Substitutions in a minibinder against a tubulin-specific chaperone A-like protein

The target was tubulin-specific chaperone A-like isoform X1 from Lineus longissimus, or possibly one domain of it.

Target sequence: MADTESQQKPDADKVKKIRIQTGVLKRVAKEKLSYAKQAEKETEQLQKMEADSSKCEHDIKLIRNCRDESTNMVRVVGRNLTQAHEKLVGIMREVEDDALVKETEEYKKMLEVLEEAKPALALEPY

Starting binder sequence: SIDEADTDFLISLIKALRTHPDEDEAAVLIEYGVDYAKYGAKNTSSDYYKLMYKRIVERLKALN

Predicted complex (target, then binder):
């Protein structure tokens, strides 16, 4: 018996939008966490150097500038992350009634990345 | 200066990669950017730019 129910392939444009925007969210989330970790490390390093009388002012100023840049980048990339998240959520809503799209590996990966991005989204730069 | 132009280019590359639509092309461009920054770090006489290139490498790797 041949297949008695003919199914169309999932909409290729919807699947492509999911794949692209999932990758964007994942990259930006990793970038924000990377800057936050670097800012934390540089803050600890700066505190140690400021307490060590053998460290020169030039080296302290250099690390302070790096810490300040890392802290600023958490804020800047944080805005990009919020925008990427809003865009992906919008795409998720666009396809919420599309059973063929929801069976794709791209859709399943999107749900995984949305969950994985939560720590980065919750991180406050202030 | 050459270092200023190179680091401006690399920062622009990082900005473009955040929203790059193709994962395979993004990976190629990330690797290109990493090699470019490592070359800059190796060839600069500036402690400031050496550190800046190293930070750019870490930012590019975080995108991958």
């Amino acid at each position: 018996m041949a297949d008695t129910e003919s199914q169309q392939k999932p909409d290729a444009d919807k699947v492509k939008k999911i794949r692209i925007q999932t990758g964007v969210l994942k990259r930006v989330a990793k970038e924000k966490l990377s800057y936050a970790k670097q800012a934390e490390k540089e803050t600890e390093q700066l505190q140690k150097m400021e307490a060590d009388s053998s460290k020169c002012e030039h080296d302290i100023k250099l690390i302070r500038n790096c810490r300040d840049e890392s802290t600023n980048m958490v804020r800047v990339v944080g805005r990009n992350l919020t925008q990427a998240h809003e865009k992906l959520v919008g795409i998720m809503r666009e396809v919420e009634d599309d059973a063929l799209v929801k069976e794709t590996e791209e859709y399943k990966k999107m749900l995984e990345v949305l969950e994985e991005a939560k720590p980065a989204l919750a991180l406050e730069p202030y | 200066s050459i270092d200023e132009a190179d680091t401006d280019f690399l920062i622009s590359l990082i900005k473009a990669l955040r929203t790059h639509p193709d994962e395979d092309e993004a990976a190629v461009l990330i690797e290109y950017g990493v090699d470019y920054a490592k070359y800059g770090a190796k060839n600069t006489s500036s402690d400031y730019y050496k550190l800046m290139y190293k930070r750019i490498v870490e930012r590019l790797k975080a995108l991958n």

All structures and outcomes here were computed, and none was tested at the bench.

1. Glu23Leu with Arg59Met was predicted to destabilize the complex. In the starting design, Glu23 in helix 2 formed a salt bridge with target Arg27, while Arg59 in helix 3 lay against target Tyr35 and hydrogen-bonded to it. Neither replacement could supply those polar interactions, and the variant had no reliable binding pose. The starting sequence remained the working design.

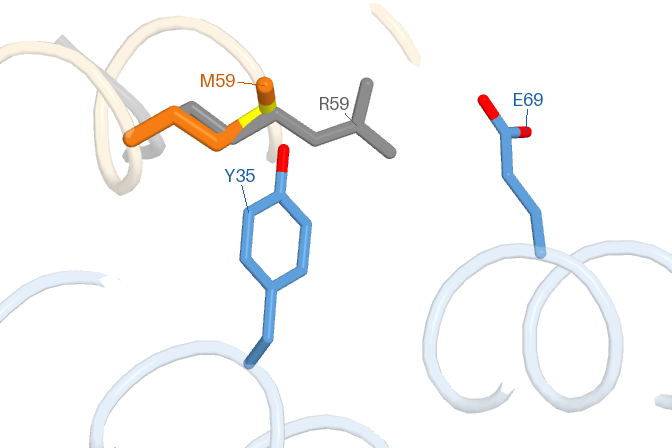
Arg59Met beside target Tyr35 and Glu69, with the old side chain in gray, the new one in orange and target residues in blue. Each close-up shows one of several predicted models, with close polar atoms joined by dashes; the text counts only contacts that most of the models share.

2. Arg55Ile plus Ala62Glu was predicted to be destabilizing. From helix 3, Arg55 had paired with target Glu42 and Glu69, hydrogen-bonded to Ser70 and the Cys66 backbone, and rested against Cys66. Isoleucine lacks the charge and reach for that job, and Glu62 added an acid near target Glu31. Either could explain why the binder's placement became uncertain, and neither was kept.

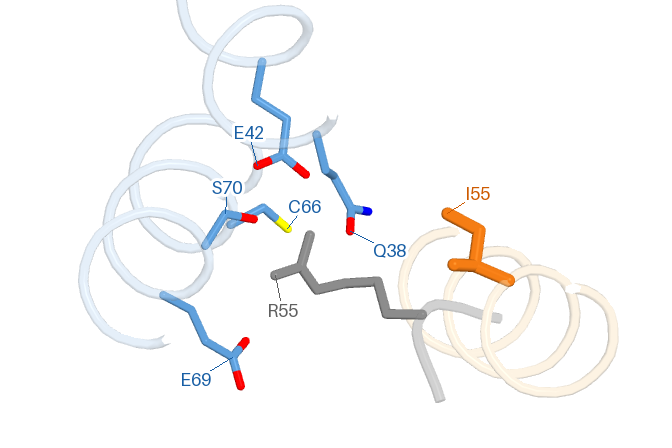
Arg55Ile overlaid on the earlier pose, with target Glu42, Cys66, Glu69 and Ser70.

3. The pair Glu23Asn and Ala62Met was predicted to destabilize the complex and was discarded. Neutral asparagine could not replace the salt bridge to target Arg27. Ala62, in helix 3, had only grazed target Arg27, Lys30, Glu31 and Ser34, and methionine may have been too large there. With no dependable pose, both explanations remained tentative.

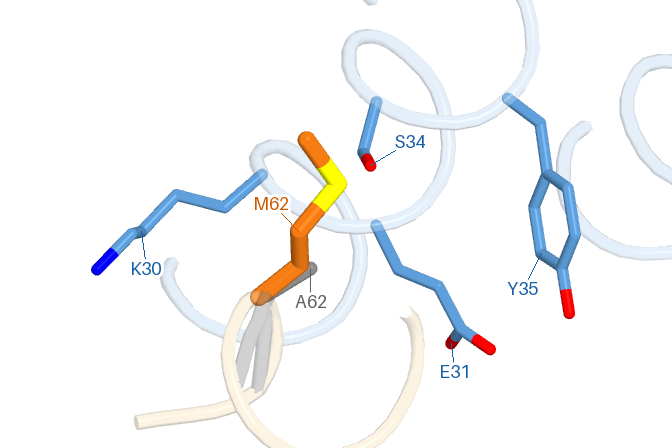
Ala62Met superimposed on the earlier pose, near target Lys30, Glu31, Ser34 and Tyr35.

4. Arg59Phe was predicted to stabilize the complex greatly, and this variant became the working design. Phenylalanine gave up the hydrogen bond to target Tyr35 but still sat against that residue and also met Gln38. A rigid, nonpolar ring probably covered this patch better than a flexible, charged side chain had.

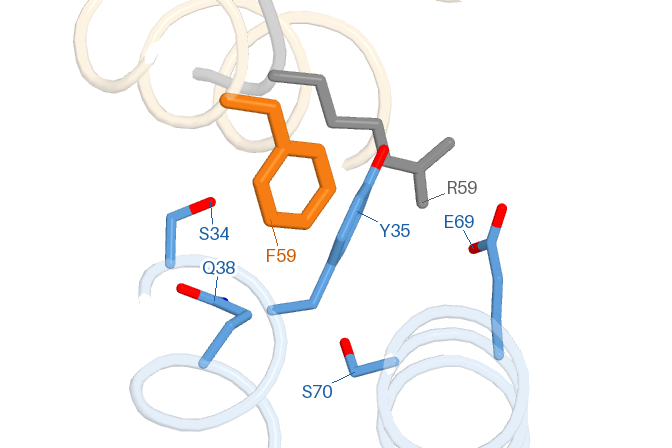
Arg59Phe with target Ser34, Tyr35 and Gln38.

5. A large destabilization was predicted for Arg55Thr with Leu63Trp, so both were dropped. Threonine was too short and lacked the charge to bridge target Glu42 and Glu69. Leu63, at the end of helix 3, had nestled against target Arg27 and Glu31, where tryptophan may have been too bulky. No trustworthy pose emerged to separate these effects.

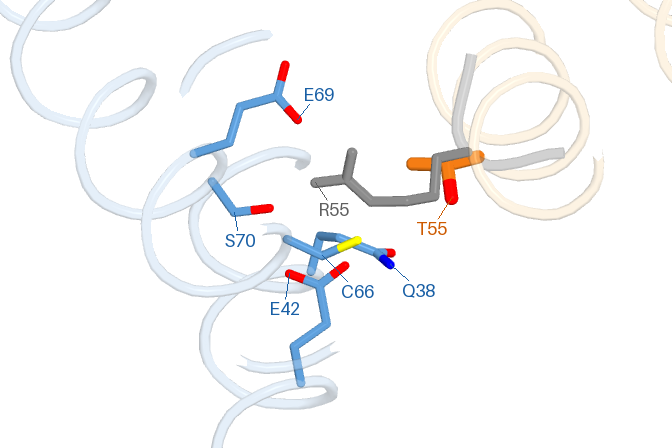
Arg55Thr laid over the earlier pose, with target Glu42, Cys66, Glu69 and Ser70.

6. Ala26Val and Asp47Lys together were predicted to stabilize the complex, and both entered the working design. In helix 2, valine made solid contact with target Arg27, which alanine had only brushed. In helix 3, Asp47 had lacked a steady partner, whereas lysine formed a salt bridge with target Asp59. Binder Arg18 also gained a backbone hydrogen bond to Arg27. Closer packing and better matched charges were both plausible contributors.

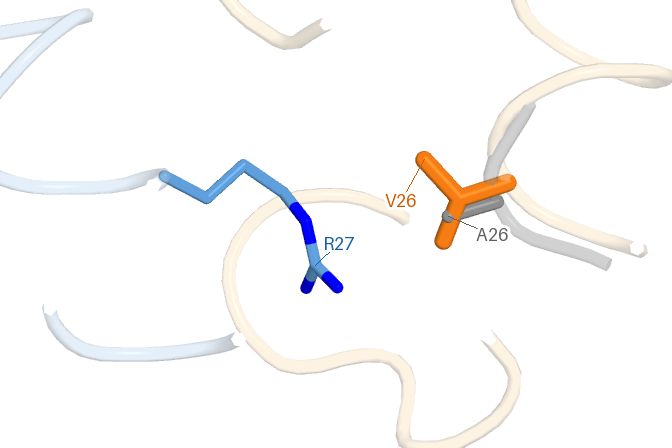
Ala26Val next to target Arg27.

7. Val26Met combined with Leu51Gln was predicted to destabilize the complex severely and was set aside. Methionine put a longer chain where valine had fitted against target Arg27. Glutamine put a polar amide in helix 3 where Leu51 had covered target Leu62 and Cys66. The pose became unreliable, perhaps from crowding at the first site or lost hydrophobic contact at the second.

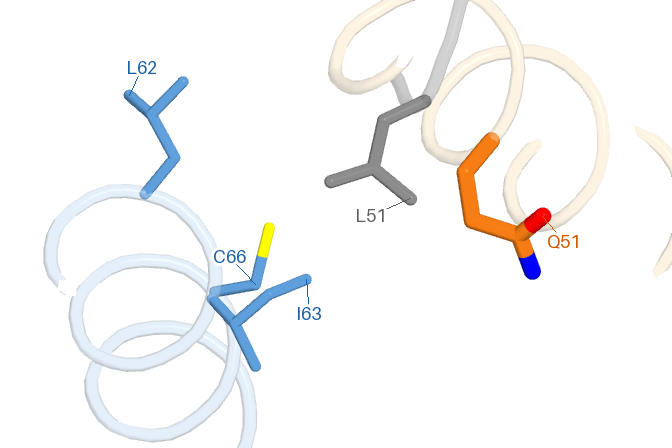
Leu51Gln facing target Leu62, Ile63 and Cys66.

8. Phe59Pro alone was predicted to be strongly destabilizing, and Phe59 stayed. The substitution removed the ring that lay against target Tyr35 and Gln38. Proline also lacks the backbone NH needed for helical hydrogen bonding, so it may have distorted helix 3. The binder could no longer be placed with confidence.

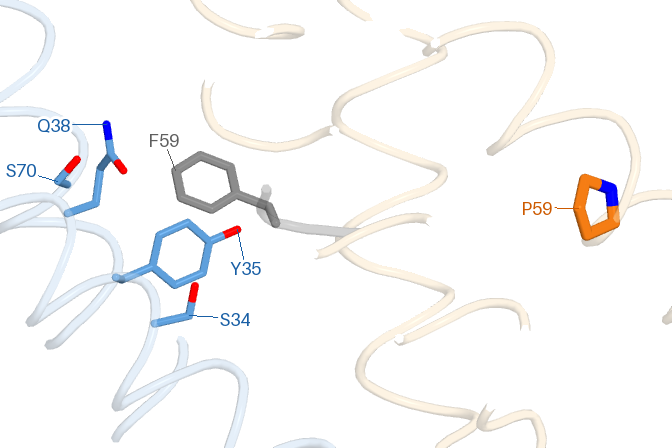
Phe59Pro overlaid on the earlier pose, with target Ser34, Tyr35 and Gln38.

9. For Arg18Lys with Glu58Trp, the prediction was a less stable complex, and neither was adopted. At position 18 in helix 1, lysine preserved the contact with target Val28 and the salt bridge to Glu31. It hydrogen-bonded to Asn80, which arginine had leaned on, but the backbone bond to Arg27 disappeared. In helix 3, Glu58 had skimmed target Ser34, whereas Trp58 reached Lys37, and binder Phe59 picked up Ser34. These mixed changes did not clearly explain the decline.

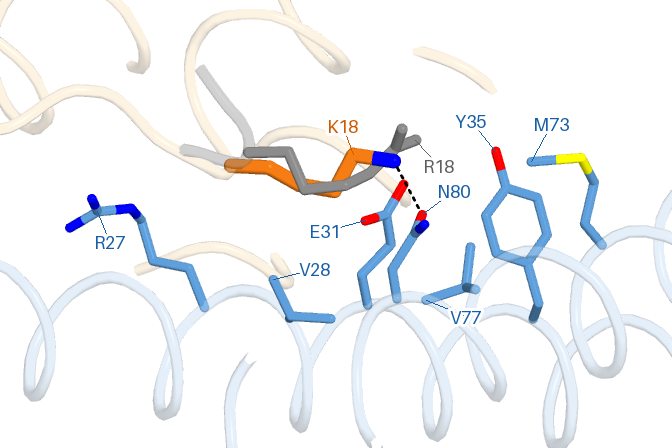
Arg18Lys among target Arg27, Val28, Glu31 and Asn80.

10. Arg55His and Phe59His were predicted to destabilize the complex sharply, leaving the working design unchanged. Histidine is shorter than arginine and mostly neutral, making it a poor partner for target Glu42 and Glu69. At position 59 it offered Tyr35 and Gln38 a smaller, more polar ring. No convincing pose was found.

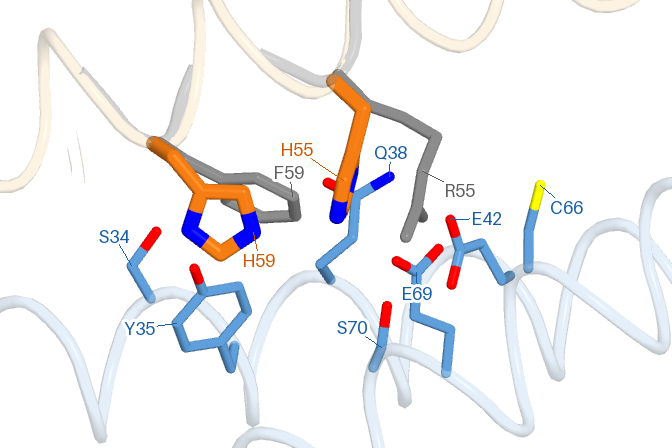
Arg55His and Phe59His superimposed on the earlier pose, with target Tyr35, Gln38, Glu42 and Glu69.

11. His20Met with Phe59Arg was predicted to destabilize the complex and was not retained. Loop position 20 kept its backbone hydrogen bond to target Arg27. The restored Arg59 touched and hydrogen-bonded to Tyr35 and formed a salt bridge with Glu69, but the Gln38 contact was gone. Given variant 4, losing phenylalanine was the likelier cause, despite the added polar interactions.

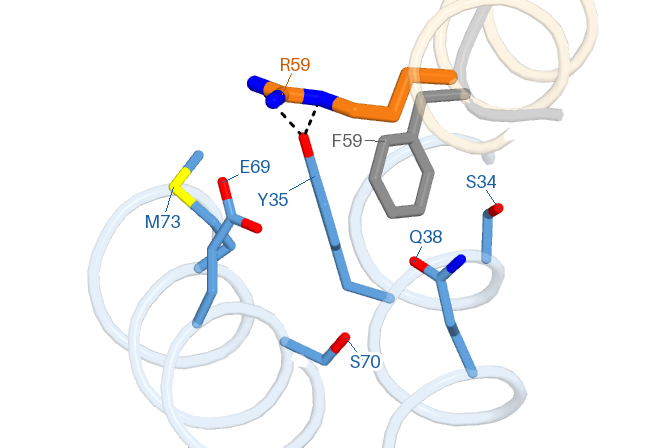
Phe59Arg with target Tyr35, Gln38 and Glu69.

12. Arg55Asn plus Phe59Lys gave a large predicted destabilization and was abandoned. Asparagine could not form the salt bridges to target Glu42 and Glu69, and lysine offered no ring to Tyr35 and Gln38. The binder had no well-defined placement, so a positive charge one helical turn away apparently did not make up for those losses.

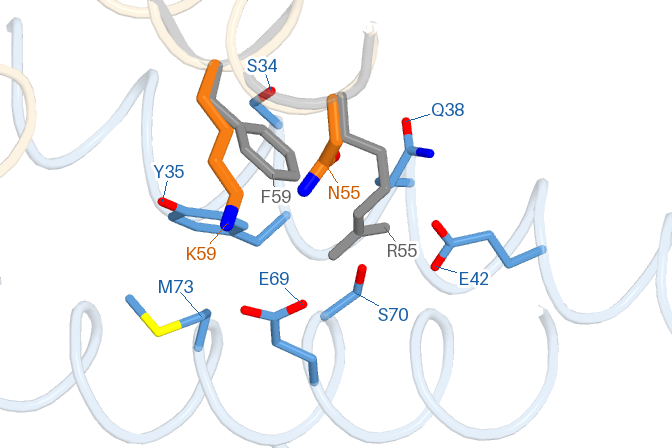
Arg55Asn and Phe59Lys laid over the earlier pose, with target Tyr35, Gln38, Glu42 and Glu69.

13. Thr19Tyr with His20Trp was predicted to stabilize the complex, and both joined the working design. At the end of helix 1, threonine had made only glancing contact with target Val24 and Arg27, while tyrosine settled against Val24. Trp20 maintained the backbone hydrogen bond to Arg27. Binder Arg18 lost its own backbone bond to Arg27 and its packing against Glu31, though the salt bridge survived. Covering the hydrophobic Val24 may have helped, but the two substitutions were not tried separately.

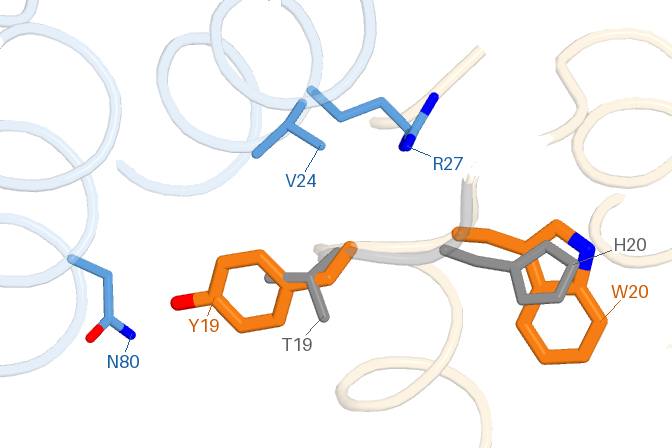
Thr19Tyr and His20Trp near target Val24, Arg27 and Asn80.

14. Lys47Gly was predicted to leave the stability of the complex essentially unchanged, and lysine was retained. The salt bridge to target Asp59 vanished, and glycine found no lasting contact. That bridge therefore seemed to contribute little, which suggested that variant 6 owed more to Val26, to removing Asp47, or to both.

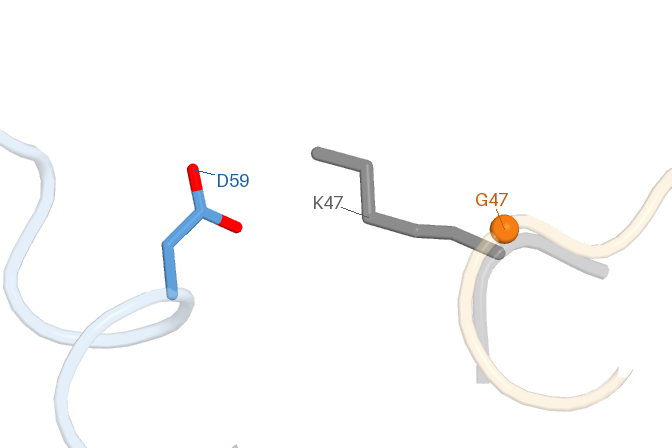
Lys47Gly opposite target Asp59.

15. Arg55Asp together with Phe59Tyr was predicted to be highly destabilizing, and neither went forward. Aspartate put a negative charge where arginine had engaged target Glu42 and Glu69, making repulsion likely. Tyrosine added only a hydroxyl to the ring facing Tyr35 and Gln38, but without a credible pose its own effect could not be judged.

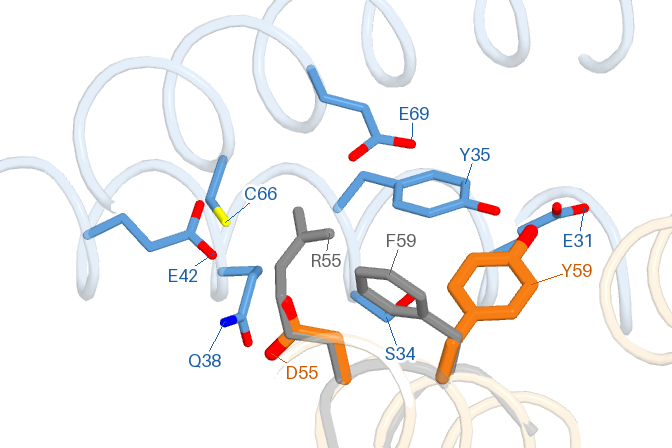
Arg55Asp and Phe59Tyr overlaid on the earlier pose, with target Tyr35, Gln38, Glu42 and Glu69.

16. The complex was predicted to be greatly destabilized by Arg18Tyr with Leu63Asp, and both were rejected. Tyrosine removed the charge that paired with target Glu31 and brought a bulky ring toward Val28. Aspartate replaced leucine's nonpolar contact with Arg27 and Glu31 by an acid. Both changes plausibly made the surroundings of Glu31 less favorable, and the pose was left in doubt.

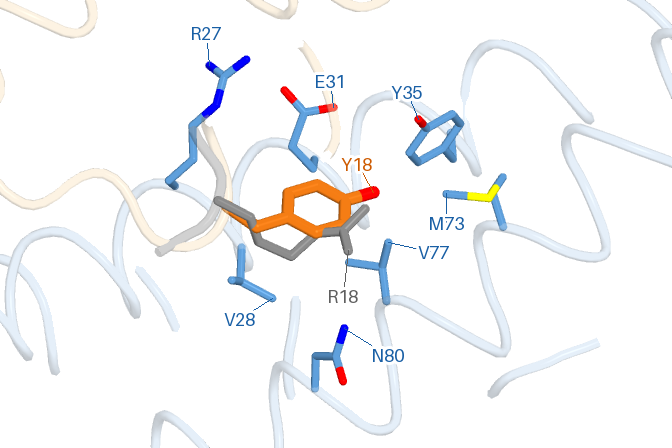
Arg18Tyr with target Arg27, Val28, Glu31 and Asn80.

17. Val26Leu and Lys47Asp were predicted to destabilize the complex substantially and were not carried forward. Leucine still lay against target Arg27, while Asp47 lost the bridge to target Asp59 and just grazed target Leu62. Binder Arg18 regained its backbone bond to Arg27 and its packing against Glu31. Since the bridge had been dispensable in variant 14, its loss was an unlikely explanation. Repulsion between the aspartates or a poorer fit of leucine seemed more plausible.

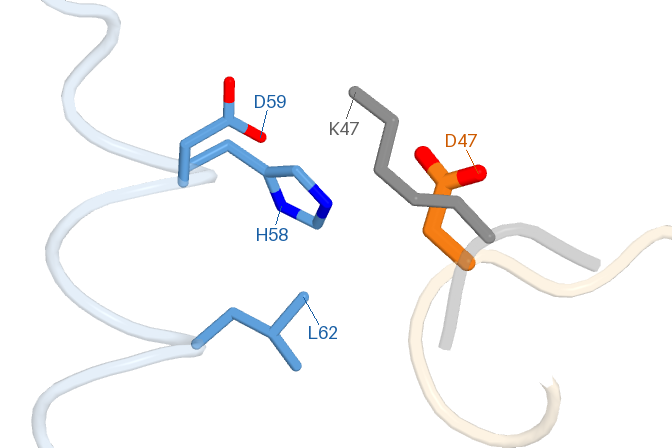
Lys47Asp near target His58, Asp59 and Leu62.

18. Leu51Ile had no appreciable predicted effect on the stability of the complex, so leucine remained. Isoleucine held on to target Leu62 but no longer reached Cys66. A hydrophobic side chain against Leu62 appeared sufficient, with some freedom in its shape.

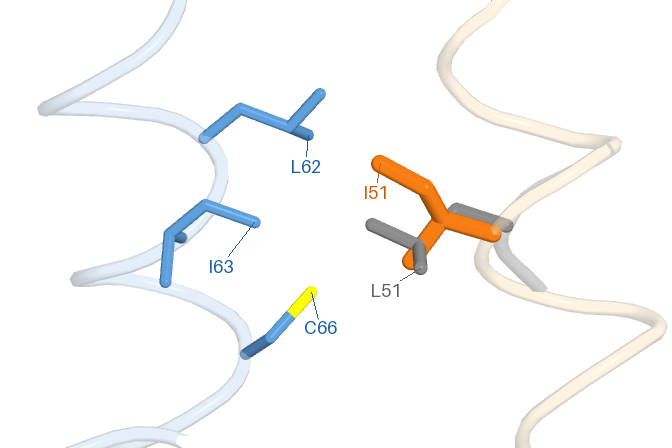
Leu51Ile beside target Leu62, Ile63 and Cys66.

19. Arg18Gln with Asn64Gly was predicted to destabilize the complex and was not kept. Glutamine touched target Glu31 without a salt bridge and lost Val28, although binder Tyr19 gained contact with Val28 and a hydrogen bond to Asn80. Terminal Gly64 preserved the backbone hydrogen bond to target Lys30. The missing charge at position 18 was a reasonable suspect, though glycine's flexibility could also have mattered.

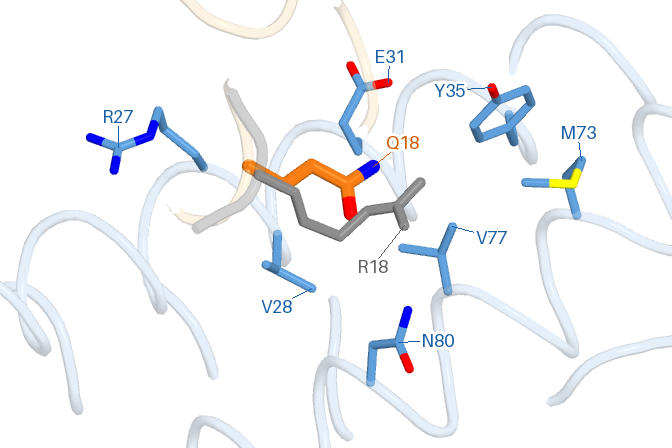
Arg18Gln among target Arg27, Val28, Glu31 and Asn80.

The best design overall was variant 13, carrying Thr19Tyr, His20Trp, Ala26Val, Asp47Lys and Arg59Phe. It had a confidently modelled interface and was predicted to form a far more stable complex than the starting binder.

Final binder sequence: SIDEADTDFLISLIKALRYWPDEDEVAVLIEYGVDYAKYGAKNTSSKYYKLMYKRIVEFLKALN

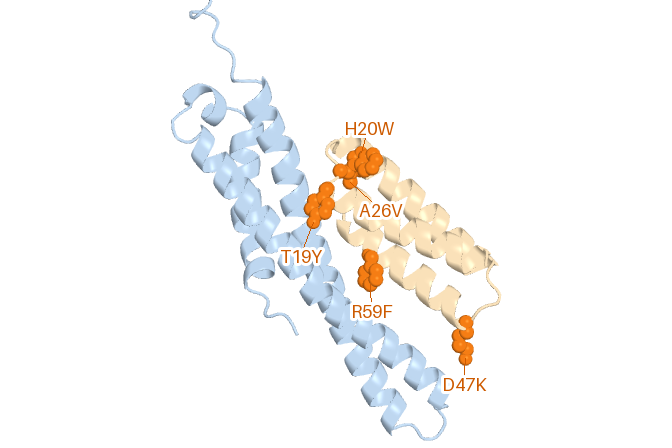
The whole final complex, with the target in pale blue, the binder in pale orange and the side chains that differ from the start as orange spheres.

The predictions favored a binder that matched this helical target's acidic residues with arginines and covered nearby surfaces with nonpolar side chains. The clearest preference was for phenylalanine at binder position 59, against target Tyr35 and Gln38. Arg55 served target Glu42, Glu69, Cys66 and Ser70, and every variant replacing it lost a reliable pose, although each also carried another substitution. Arg18 was similarly favored beside target Val28 and Glu31, again on paired evidence. Position 51 accepted leucine or isoleucine against target Leu62, which binder Tyr48 also touched in the final model.

Target Arg27 was surrounded by the charge of binder Glu23, the compact hydrophobic side chains of Val26 and Leu63, and backbone hydrogen bonds from Leu17 and Trp20. Nearby, binder Tyr19 and Pro21 covered target Val24 and Ile20, and the backbone of Asn64 bonded to target Lys30. Position 47 did equally well with lysine or glycine.

The predictions argued most directly against proline or arginine at binder position 59. With the caution due to paired substitutions, they also disfavored acids at 47, 55, 62 and 63, a neutral residue at 18 or 23, a polar one at 51, and larger side chains at 26, 62 and 63.